Side-chain edits in a minibinder against the molybdenum-pterin-binding protein MopA

The surface of MopA covered by the starting binder was largely helical, with small hydrophobic side chains lying among polar and charged ones. The binder, 64 residues long, met it with two helices and the loop between them. Every structure described here was predicted, and every outcome was inferred from those structures rather than measured.

Target sequence: MVGSGGSSRGRRLPVRSAQEAPLSAAPDTPRLHLRIELAPGRRLGPGKIALMEAIAAHGSISAAGRAMDMSYRRAWQLVEEINALFGKPLVDSKVGGRRGGGASLTPAGLVVVARYRAIERAAGDLTRQHLDALAAELPTGGPGDDGDASL

Starting binder sequence: MEERKRRRIEELRDILEAYESWLPLIIAHFRNGAITPEEARQSLANIRRKREEYRRQLREVLRS

Here is the predicted structure of the unmutated complex.
Amino acid sequence: MVGSGGSSRGRRLPVRSAQEAPLSAAPDTPRLHLRIELAPGRRLGPGKIALMEAIAAHGSISAAGRAMDMSYRRAWQLVEEINALFGKPLVDSKVGGRRGGGASLTPAGLVVVARYRAIERAAGDLTRQHLDALAAELPTGGPGDDGDASL
Amino acid sequence: MEERKRRRIEELRDILEAYESWLPLIIAHFRNGAITPEEARQSLANIRRKREEYRRQLREVLRS
Repeated sequence: MVGSGGSSRGRRLPVRSAQEAPLSAAPDTPRLHLRIELAPGRRLGPGKIALMEAIAAHGSISAAGRAMDMSYRRAWQLVEEINALFGKPLVDSKVGGRRGGGASLTPAGLVVVARYRAIERAAGDLTRQHLDALAAELPTGGPGDDGDASL
Repeated sequence: MEERKRRRIEELRDILEAYESWLPLIIAHFRNGAITPEEARQSLANIRRKREEYRRQLREVLRS
């Protein structure tokens, strides 16, 4: 089972595995994660998008950070980066109460998340055959279903 | 104009769908142990509140 671990992780995984249901009918794998450089030094990737979604869902920066296994300081640093990307705030941190750092996405933030997910979806759809071909090359045949997905 | 109204309606519907799509995210965080039952309840209430806010805005645009 993947714990959340901040930006460096895809695992989760920790971790994992369980989920390694790689070739099930679930639409979650194989899957793209995209990092988009919109201009030099202005990058938008799955970590920032996931944090924005967690903030929208949980209603606070501290709750979102805990859900992603990320310190409050790190979550706040990412919020500052997010709010600098487009020259206007995408996360509104003045919404909540005194504890827990209440927050939500601004309308612009909601649009950015929606466009990122649409791009991700379109790219995945367009490359489905290639994604499936890569997944088909994963090792099989171990005593279980847990092939070597550690990479 | 009618085009601006149409775009706003589509935007509001997309926002409402986005909040709905984040319900499984809360459930996953709860099942993974990342949040407590009380935090999960609060987050579900947050989703409900936000969806009602945007539903109200949608009703207002539809009346205008």

The starting interface centred on target Ala56, Ala57 and His58, flanked by Glu53, Arg66, Ala67 and Leu110. Each candidate was made from, and compared with, the best design at that point, called the template. All edits were in the binder.

Of the template and the K50F variant, the better predicted binder was the template, by a wide margin. Binder Lys50, in the second helix, had only grazed target Ser104, yet with phenylalanine there the binder could not be placed reliably. So slight a contact did not explain the loss.

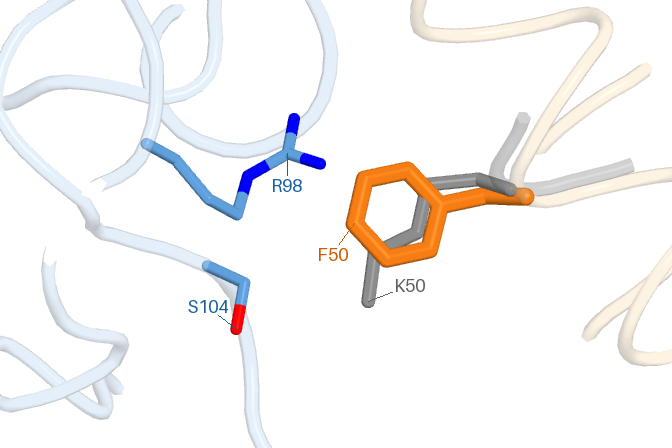
K50F near target Arg98 and Ser104, with the old side chain gray, the new one orange and target residues blue, as in all the close-ups. Each close-up shows one of several predicted models, with close polar atoms joined by dashes; a bond that most other predictions lack is treated as absent in the text.

With the binder carrying E39F, affinity was expected to fall sharply. Binder Glu39, in the second helix, had formed a salt bridge with target Arg66. The variant had no dependable binding mode, plausibly because an uncharged ring could not replace that pairing.

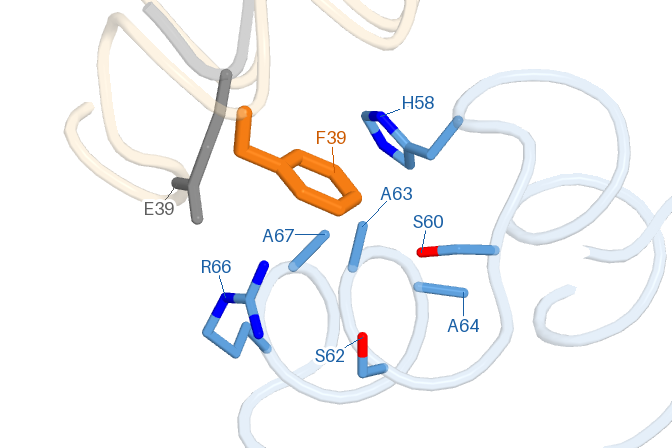
E39F overlaid on the template's pose, near target His58, Ala63, Arg66 and Ala67.

With I26F, the binder appeared in the prediction to bind far less tightly. Binder Ile26, in the first helix, had rested against target Ala57 and His58. Phenylalanine left the placement uncertain; although also hydrophobic, it may have been the wrong size and shape for this spot.

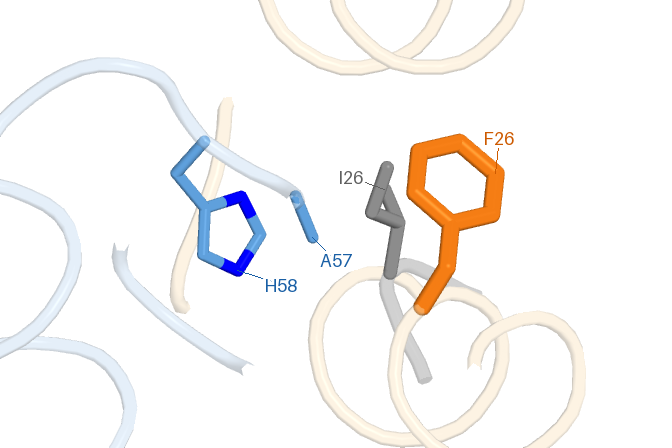
I26F beside target Ala57 and His58.

Introduced into the binder, S43L gave a severely compromised predicted affinity. Binder Ser43, in the second helix, had lain against target His58 and hydrogen-bonded to it. Leucine is bulkier and cannot make that bond, either of which may explain why no reliable complex emerged.

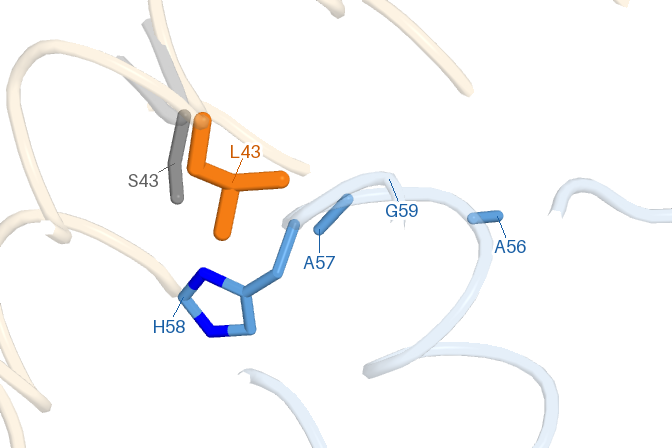
S43L overlaid on the template's pose, near target Ala57 and His58.

Between the template and the I47E variant, the prediction strongly favored the template. Binder Ile47, one turn further along, had covered target Ala57. The variant found no clear seat, probably because a carboxylate gains little against a methyl group and is costly to remove from water.

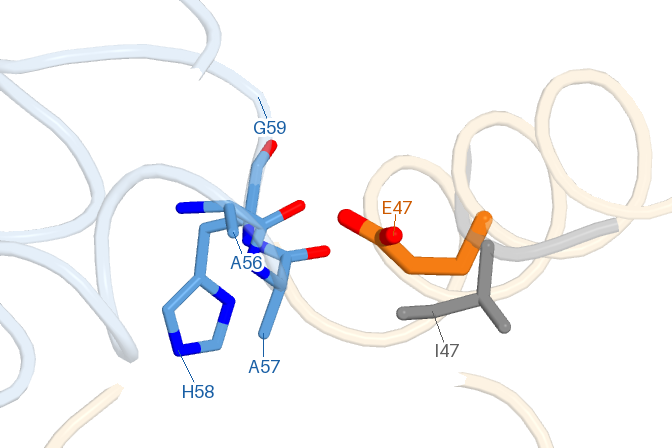
I47E overlaid on the template's pose, near target Ala56, Ala57 and His58.

For a binder carrying Y19W+S43L, computed affinity dropped steeply. Binder Tyr19, in the first helix, had contacted target Ala56 and Leu110, while Ser43 had bonded to target His58. The variant's placement was unreliable, but S43L alone had already had that effect, so the tryptophan could not be judged.

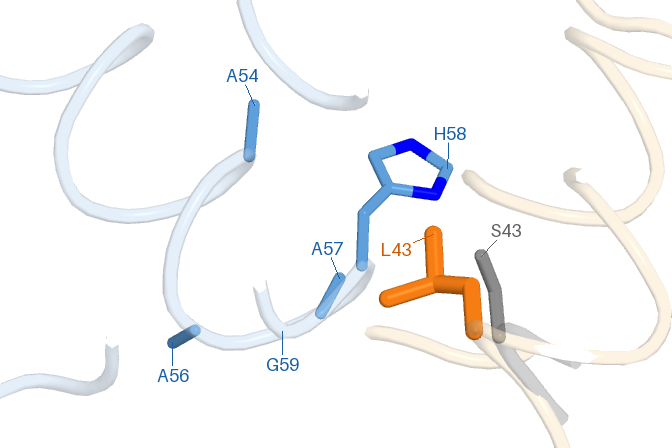
The S43L edit of Y19W+S43L overlaid on the template's pose, near target Ala56, Ala57 and His58.

With N46A, the modelled binder held the target much less tightly. The amide of binder Asn46, in the second helix, had hydrogen-bonded to the backbone of target Ala56 and Ala57. Alanine has no polar group for this purpose, a likely reason that the binding mode became uncertain.

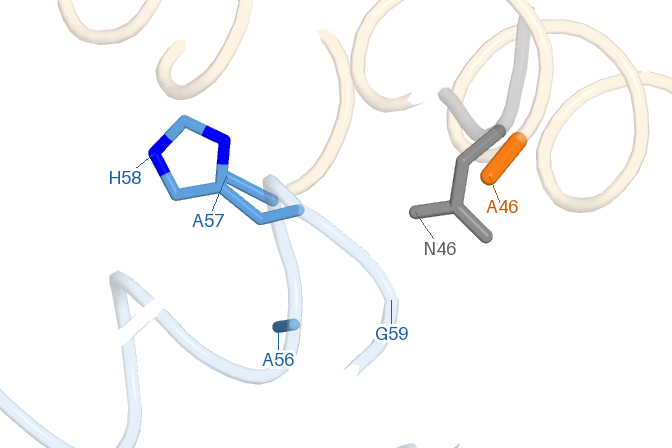
N46A overlaid on the template's pose, near target Ala56 and Ala57.

Introducing N32H+I35F left the predicted affinity roughly conserved. Neither asparagine nor histidine at binder position 32 touched the target consistently. In the loop, binder Phe35 kept the contacts of Ile35 with target His58 and Ala67 and added Ala63, but binder Ala34 lost target Ala67. Gain and loss may have cancelled, and the template was retained.

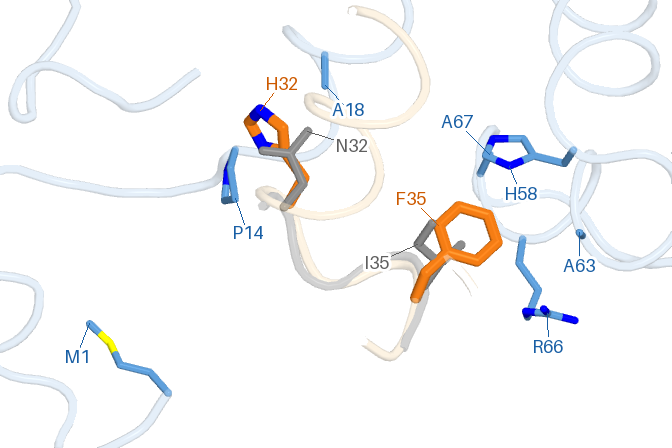
N32H+I35F with target residues including His58, Ala63, Arg66 and Ala67.

Of the template and the L25G+N32L variant, the template was the better predicted binder. Binder Leu25, in the first helix, had leaned on target Glu53, whereas Gly25 only brushed target Leu23, and binder Leu32 only brushed target Ser17. The binder shifted: its Trp22 and His29 reached target Leu23, Trp22 also met Ala57, and its Ala34 left target Ala67. Glycine removes a packing surface and tends to weaken helices, but the two edits were not separated.

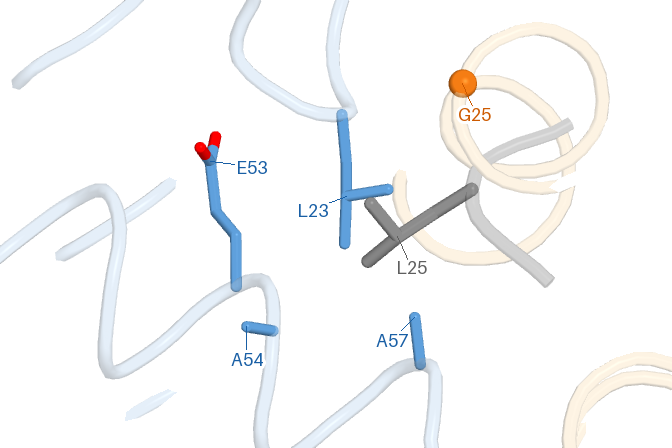
L25G near target Leu23, Glu53, Ala54 and Ala57.

Once the binder carried S43D, its affinity was expected to rise. Binder Asp43 kept the serine's contact and hydrogen bond with target His58 and also reached Ala57. A short carboxylate may be a better partner for the imidazole than a hydroxyl. Further away, binder Glu11 gained a salt bridge with target Arg115 and binder Asp14 met target Ala114, while binder Tyr19 and Asn46 lost target Ala56 and binder Ile35 lost target Ala67. This candidate became the template.

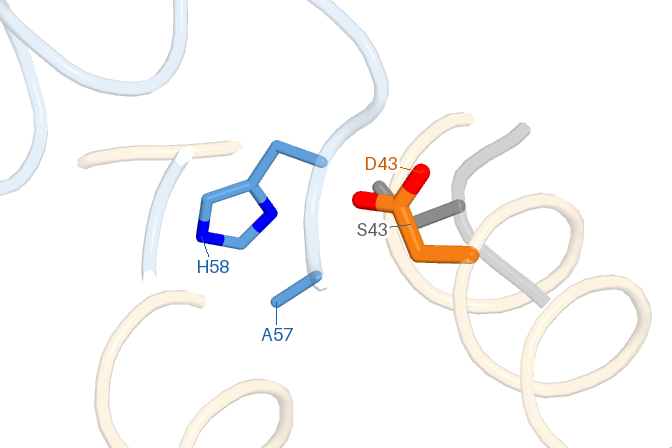
S43D beside target Ala57 and His58.

With H29F, predicted binding was far weaker. Binder His29, in the first helix, had hydrogen-bonded to target His58 and lain against both His58 and Ala67. Phenylalanine kept a ring but lacked its nitrogens, which may have contributed to the loss of a defined binding mode.

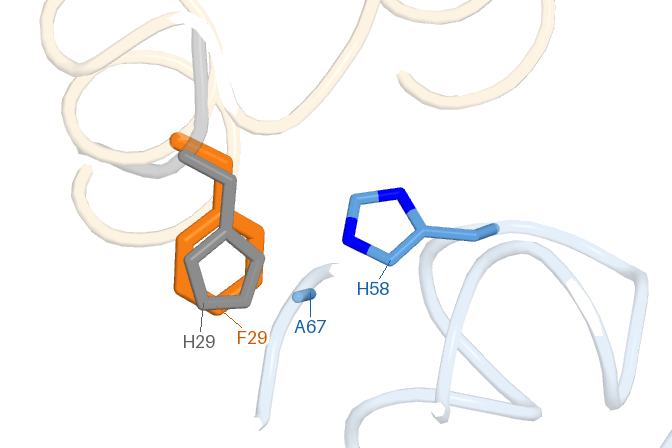
H29F overlaid on the template's pose, near target His58 and Ala67.

Placed in the binder, H29Q left the computed affinity badly compromised, with no trustworthy placement. Glutamine can form hydrogen bonds, but its flexible side chain presumably could not reproduce the fit of the histidine ring against target His58 and Ala67.

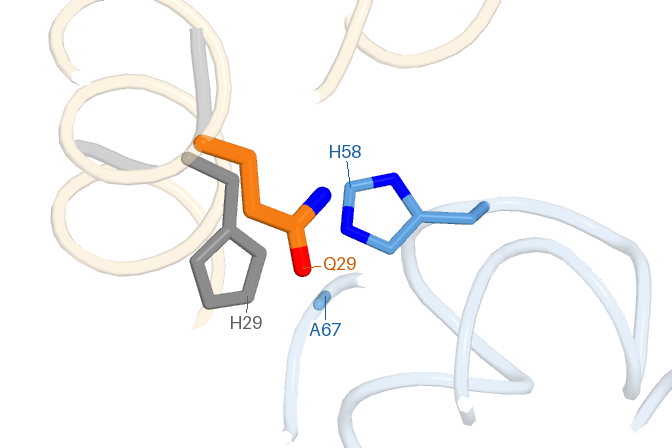
H29Q overlaid on the template's pose, near target His58 and Ala67.

Comparing the template with the D43N variant, the template was by far the better predicted binder. The contacts of binder Asp43 with target Ala57 and His58 gave way to an uncertain complex. Asparagine is nearly the same shape, which suggested that the charge, or the pair of acceptor oxygens, mattered at this size. Charge was not essential, since serine had been tolerated.

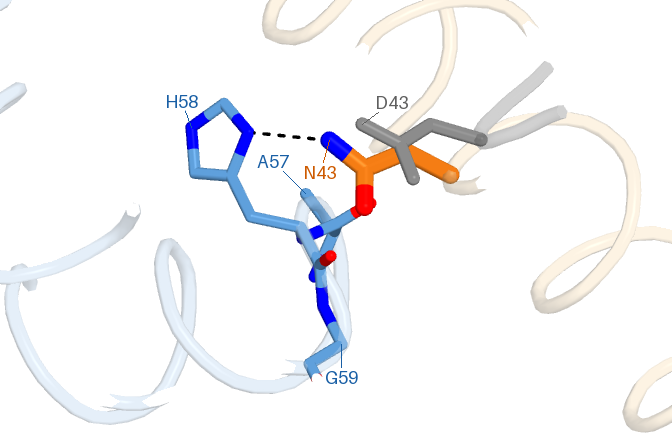
D43N beside target Ala57, His58 and Gly59.

For the binder carrying H29L, a large fall in affinity was predicted. Leucine could offer target Ala67 a hydrophobic surface, but could offer His58 neither a flat ring nor a hydrogen bond. The binder was not placed with confidence, suggesting that hydrophobicity alone was insufficient here.

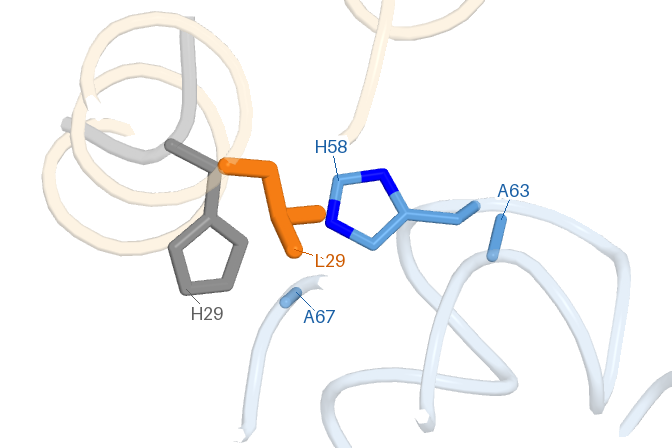
H29L overlaid on the template's pose, near target His58, Ala63 and Ala67.

With L25I, the binder appeared to bind much less tightly in the model. Binder Leu25 had bordered target Glu53 in the starting design, and its isomer yielded no reliable complex. Branching close to the backbone may suit the helix less well, but the contacts did not account for so large an effect.

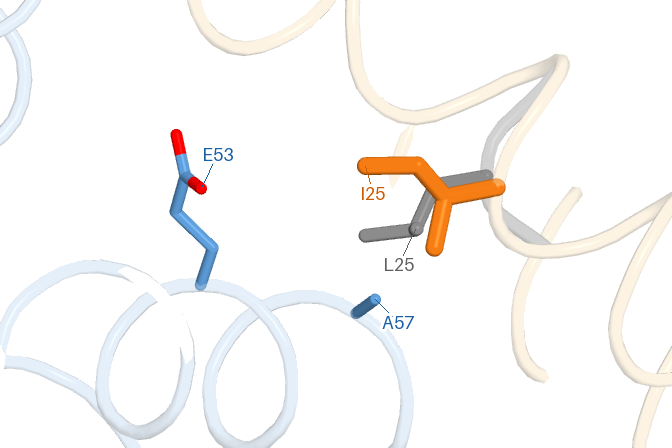
L25I overlaid on the template's pose, near target Glu53 and Ala57.

Introduced into the binder, A18L gave an improved predicted affinity. Binder Ala18, in the first helix, had scarcely reached target Ala114; leucine settled against Val113, Ala114 and Arg117, probably filling space along that helix. Binder Glu17 gained a salt bridge with target Arg121, the backbone of binder Ala34 bonded to target Arg66, and binder Glu39 met target Arg99. The contacts that binder Glu11, Asp14 and Asp43 had gained with S43D were lost. This candidate became the template.

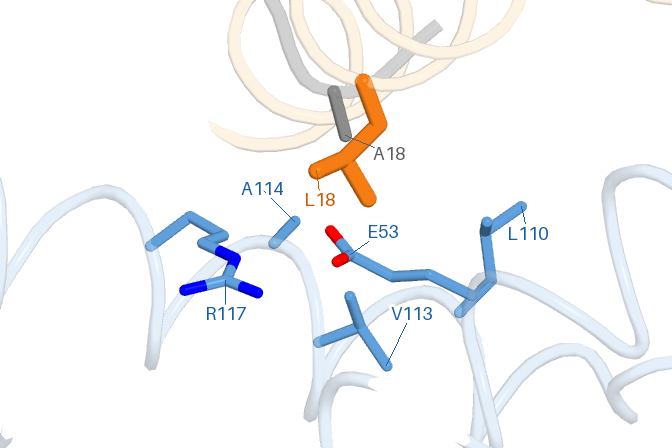
A18L near target Leu110, Val113, Ala114 and Arg117.

Of the template and the H29N variant, the template was predicted to bind far better. Binder Asn29 still touched and hydrogen-bonded to target His58, so that bond was evidently not enough. Both it and binder Ala34 lost target Ala67, and binder Glu17 and Leu18 lost target Arg121 and Arg117, respectively. Histidine probably suited the site by combining polarity with a ring that spanned His58 and Ala67.

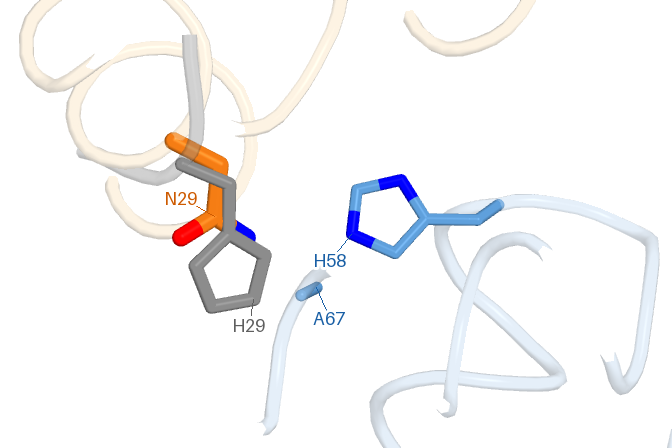
H29N beside target His58 and Ala67.

When the binder carried D14L+A28R, its computed affinity rose. Binder Asp14, in the first helix, had only skimmed target Ala114, Ala118 and Arg121, whereas Leu14 made a nonpolar contact with Ala118. Binder Glu10 gained a salt bridge with target Arg115. Binder position 28 made no lasting contact as alanine or arginine. The leucine was the more obvious explanation, but neither edit was tested alone. Both were carried into the template.

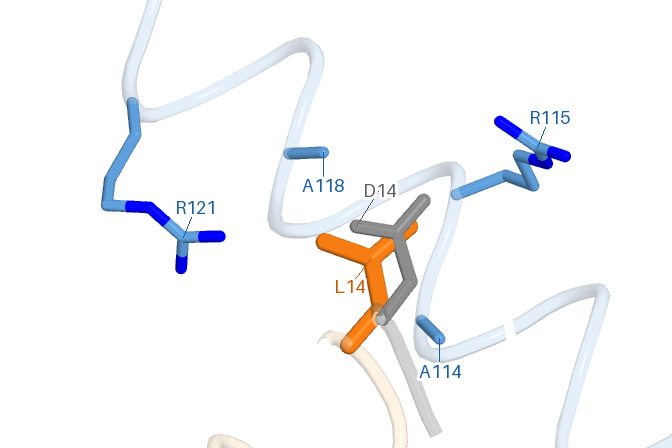
D14L near target Ala114, Arg115, Ala118 and Arg121.

With I26Q, the binder was predicted to bind far less tightly. Binder Gln26 hardly reached target Ala57 and His58, which isoleucine had covered. The binder shifted, bringing its Ile15 to target Pro107 and Val111 and its Leu18 to target Leu110, while its Glu17, Leu18 and His29 lost target Arg121, Arg117 and Ala67, respectively. Together with I26F, this suggested a need for a compact aliphatic side chain.

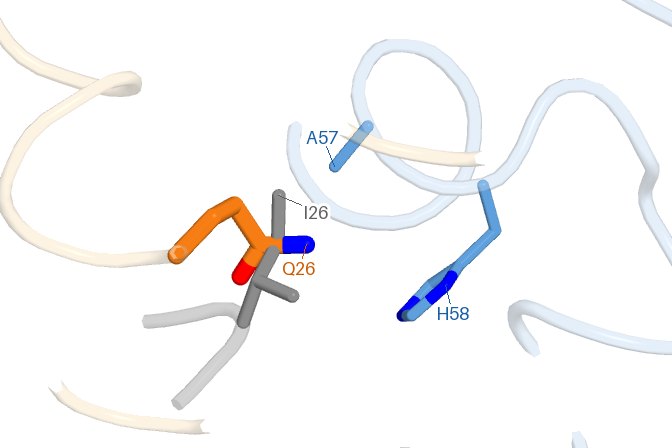
I26Q beside target Ala57 and His58.

The best design overall carried D14L+A18L+A28R+S43D. It was predicted to bind far better than the starting binder, and its interface was modelled with confidence.

Final binder sequence: MEERKRRRIEELRLILELYESWLPLIIRHFRNGAITPEEARQDLANIRRKREEYRRQLREVLRS

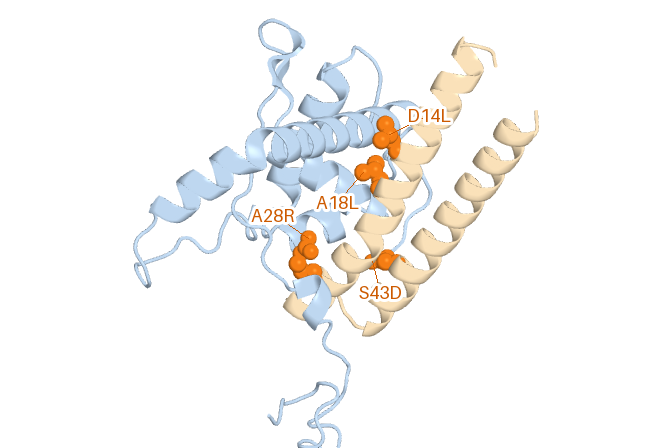
The whole final complex, with the target pale blue, the binder pale orange and the side chains that differ from the start as orange spheres.

At the centre of the site, the predictions favored a closely fitted set of binder side chains around target Ala57 and His58: isoleucine at 26 and 47 for nonpolar cover, and histidine at 29 and aspartate at 43 for hydrogen bonds to His58. They also favored keeping Leu25, Asn46 and Lys50, although these made no steady contact in the final model.

Along the target helix running from Leu110 to Arg121, they favored hydrophobic side chains, with leucine at binder position 18 and, less certainly, at 14. Binder Ile15, Tyr19, Trp22 and Tyr54 surrounded target Leu110, and Trp22 also hydrogen-bonded to target Glu53, but none of these was tested alone. Acidic binder residues met the surrounding target arginines in the final model: Glu10 paired with Arg115, Glu17 with Arg121, Glu39 with Arg66 and Arg99, and Asp43 with Arg98 and Arg99.

The predictions argued against phenylalanine at binder positions 26, 39 and 50, glutamine at 26, glutamate at 47, leucine at 43, alanine at 46 and every replacement tried for His29. Even the conservative edits L25I and D43N were strongly disfavored. The predicted gains came instead from refining the partner of target His58 and from candidates that added leucine where the binder had hardly reached the target.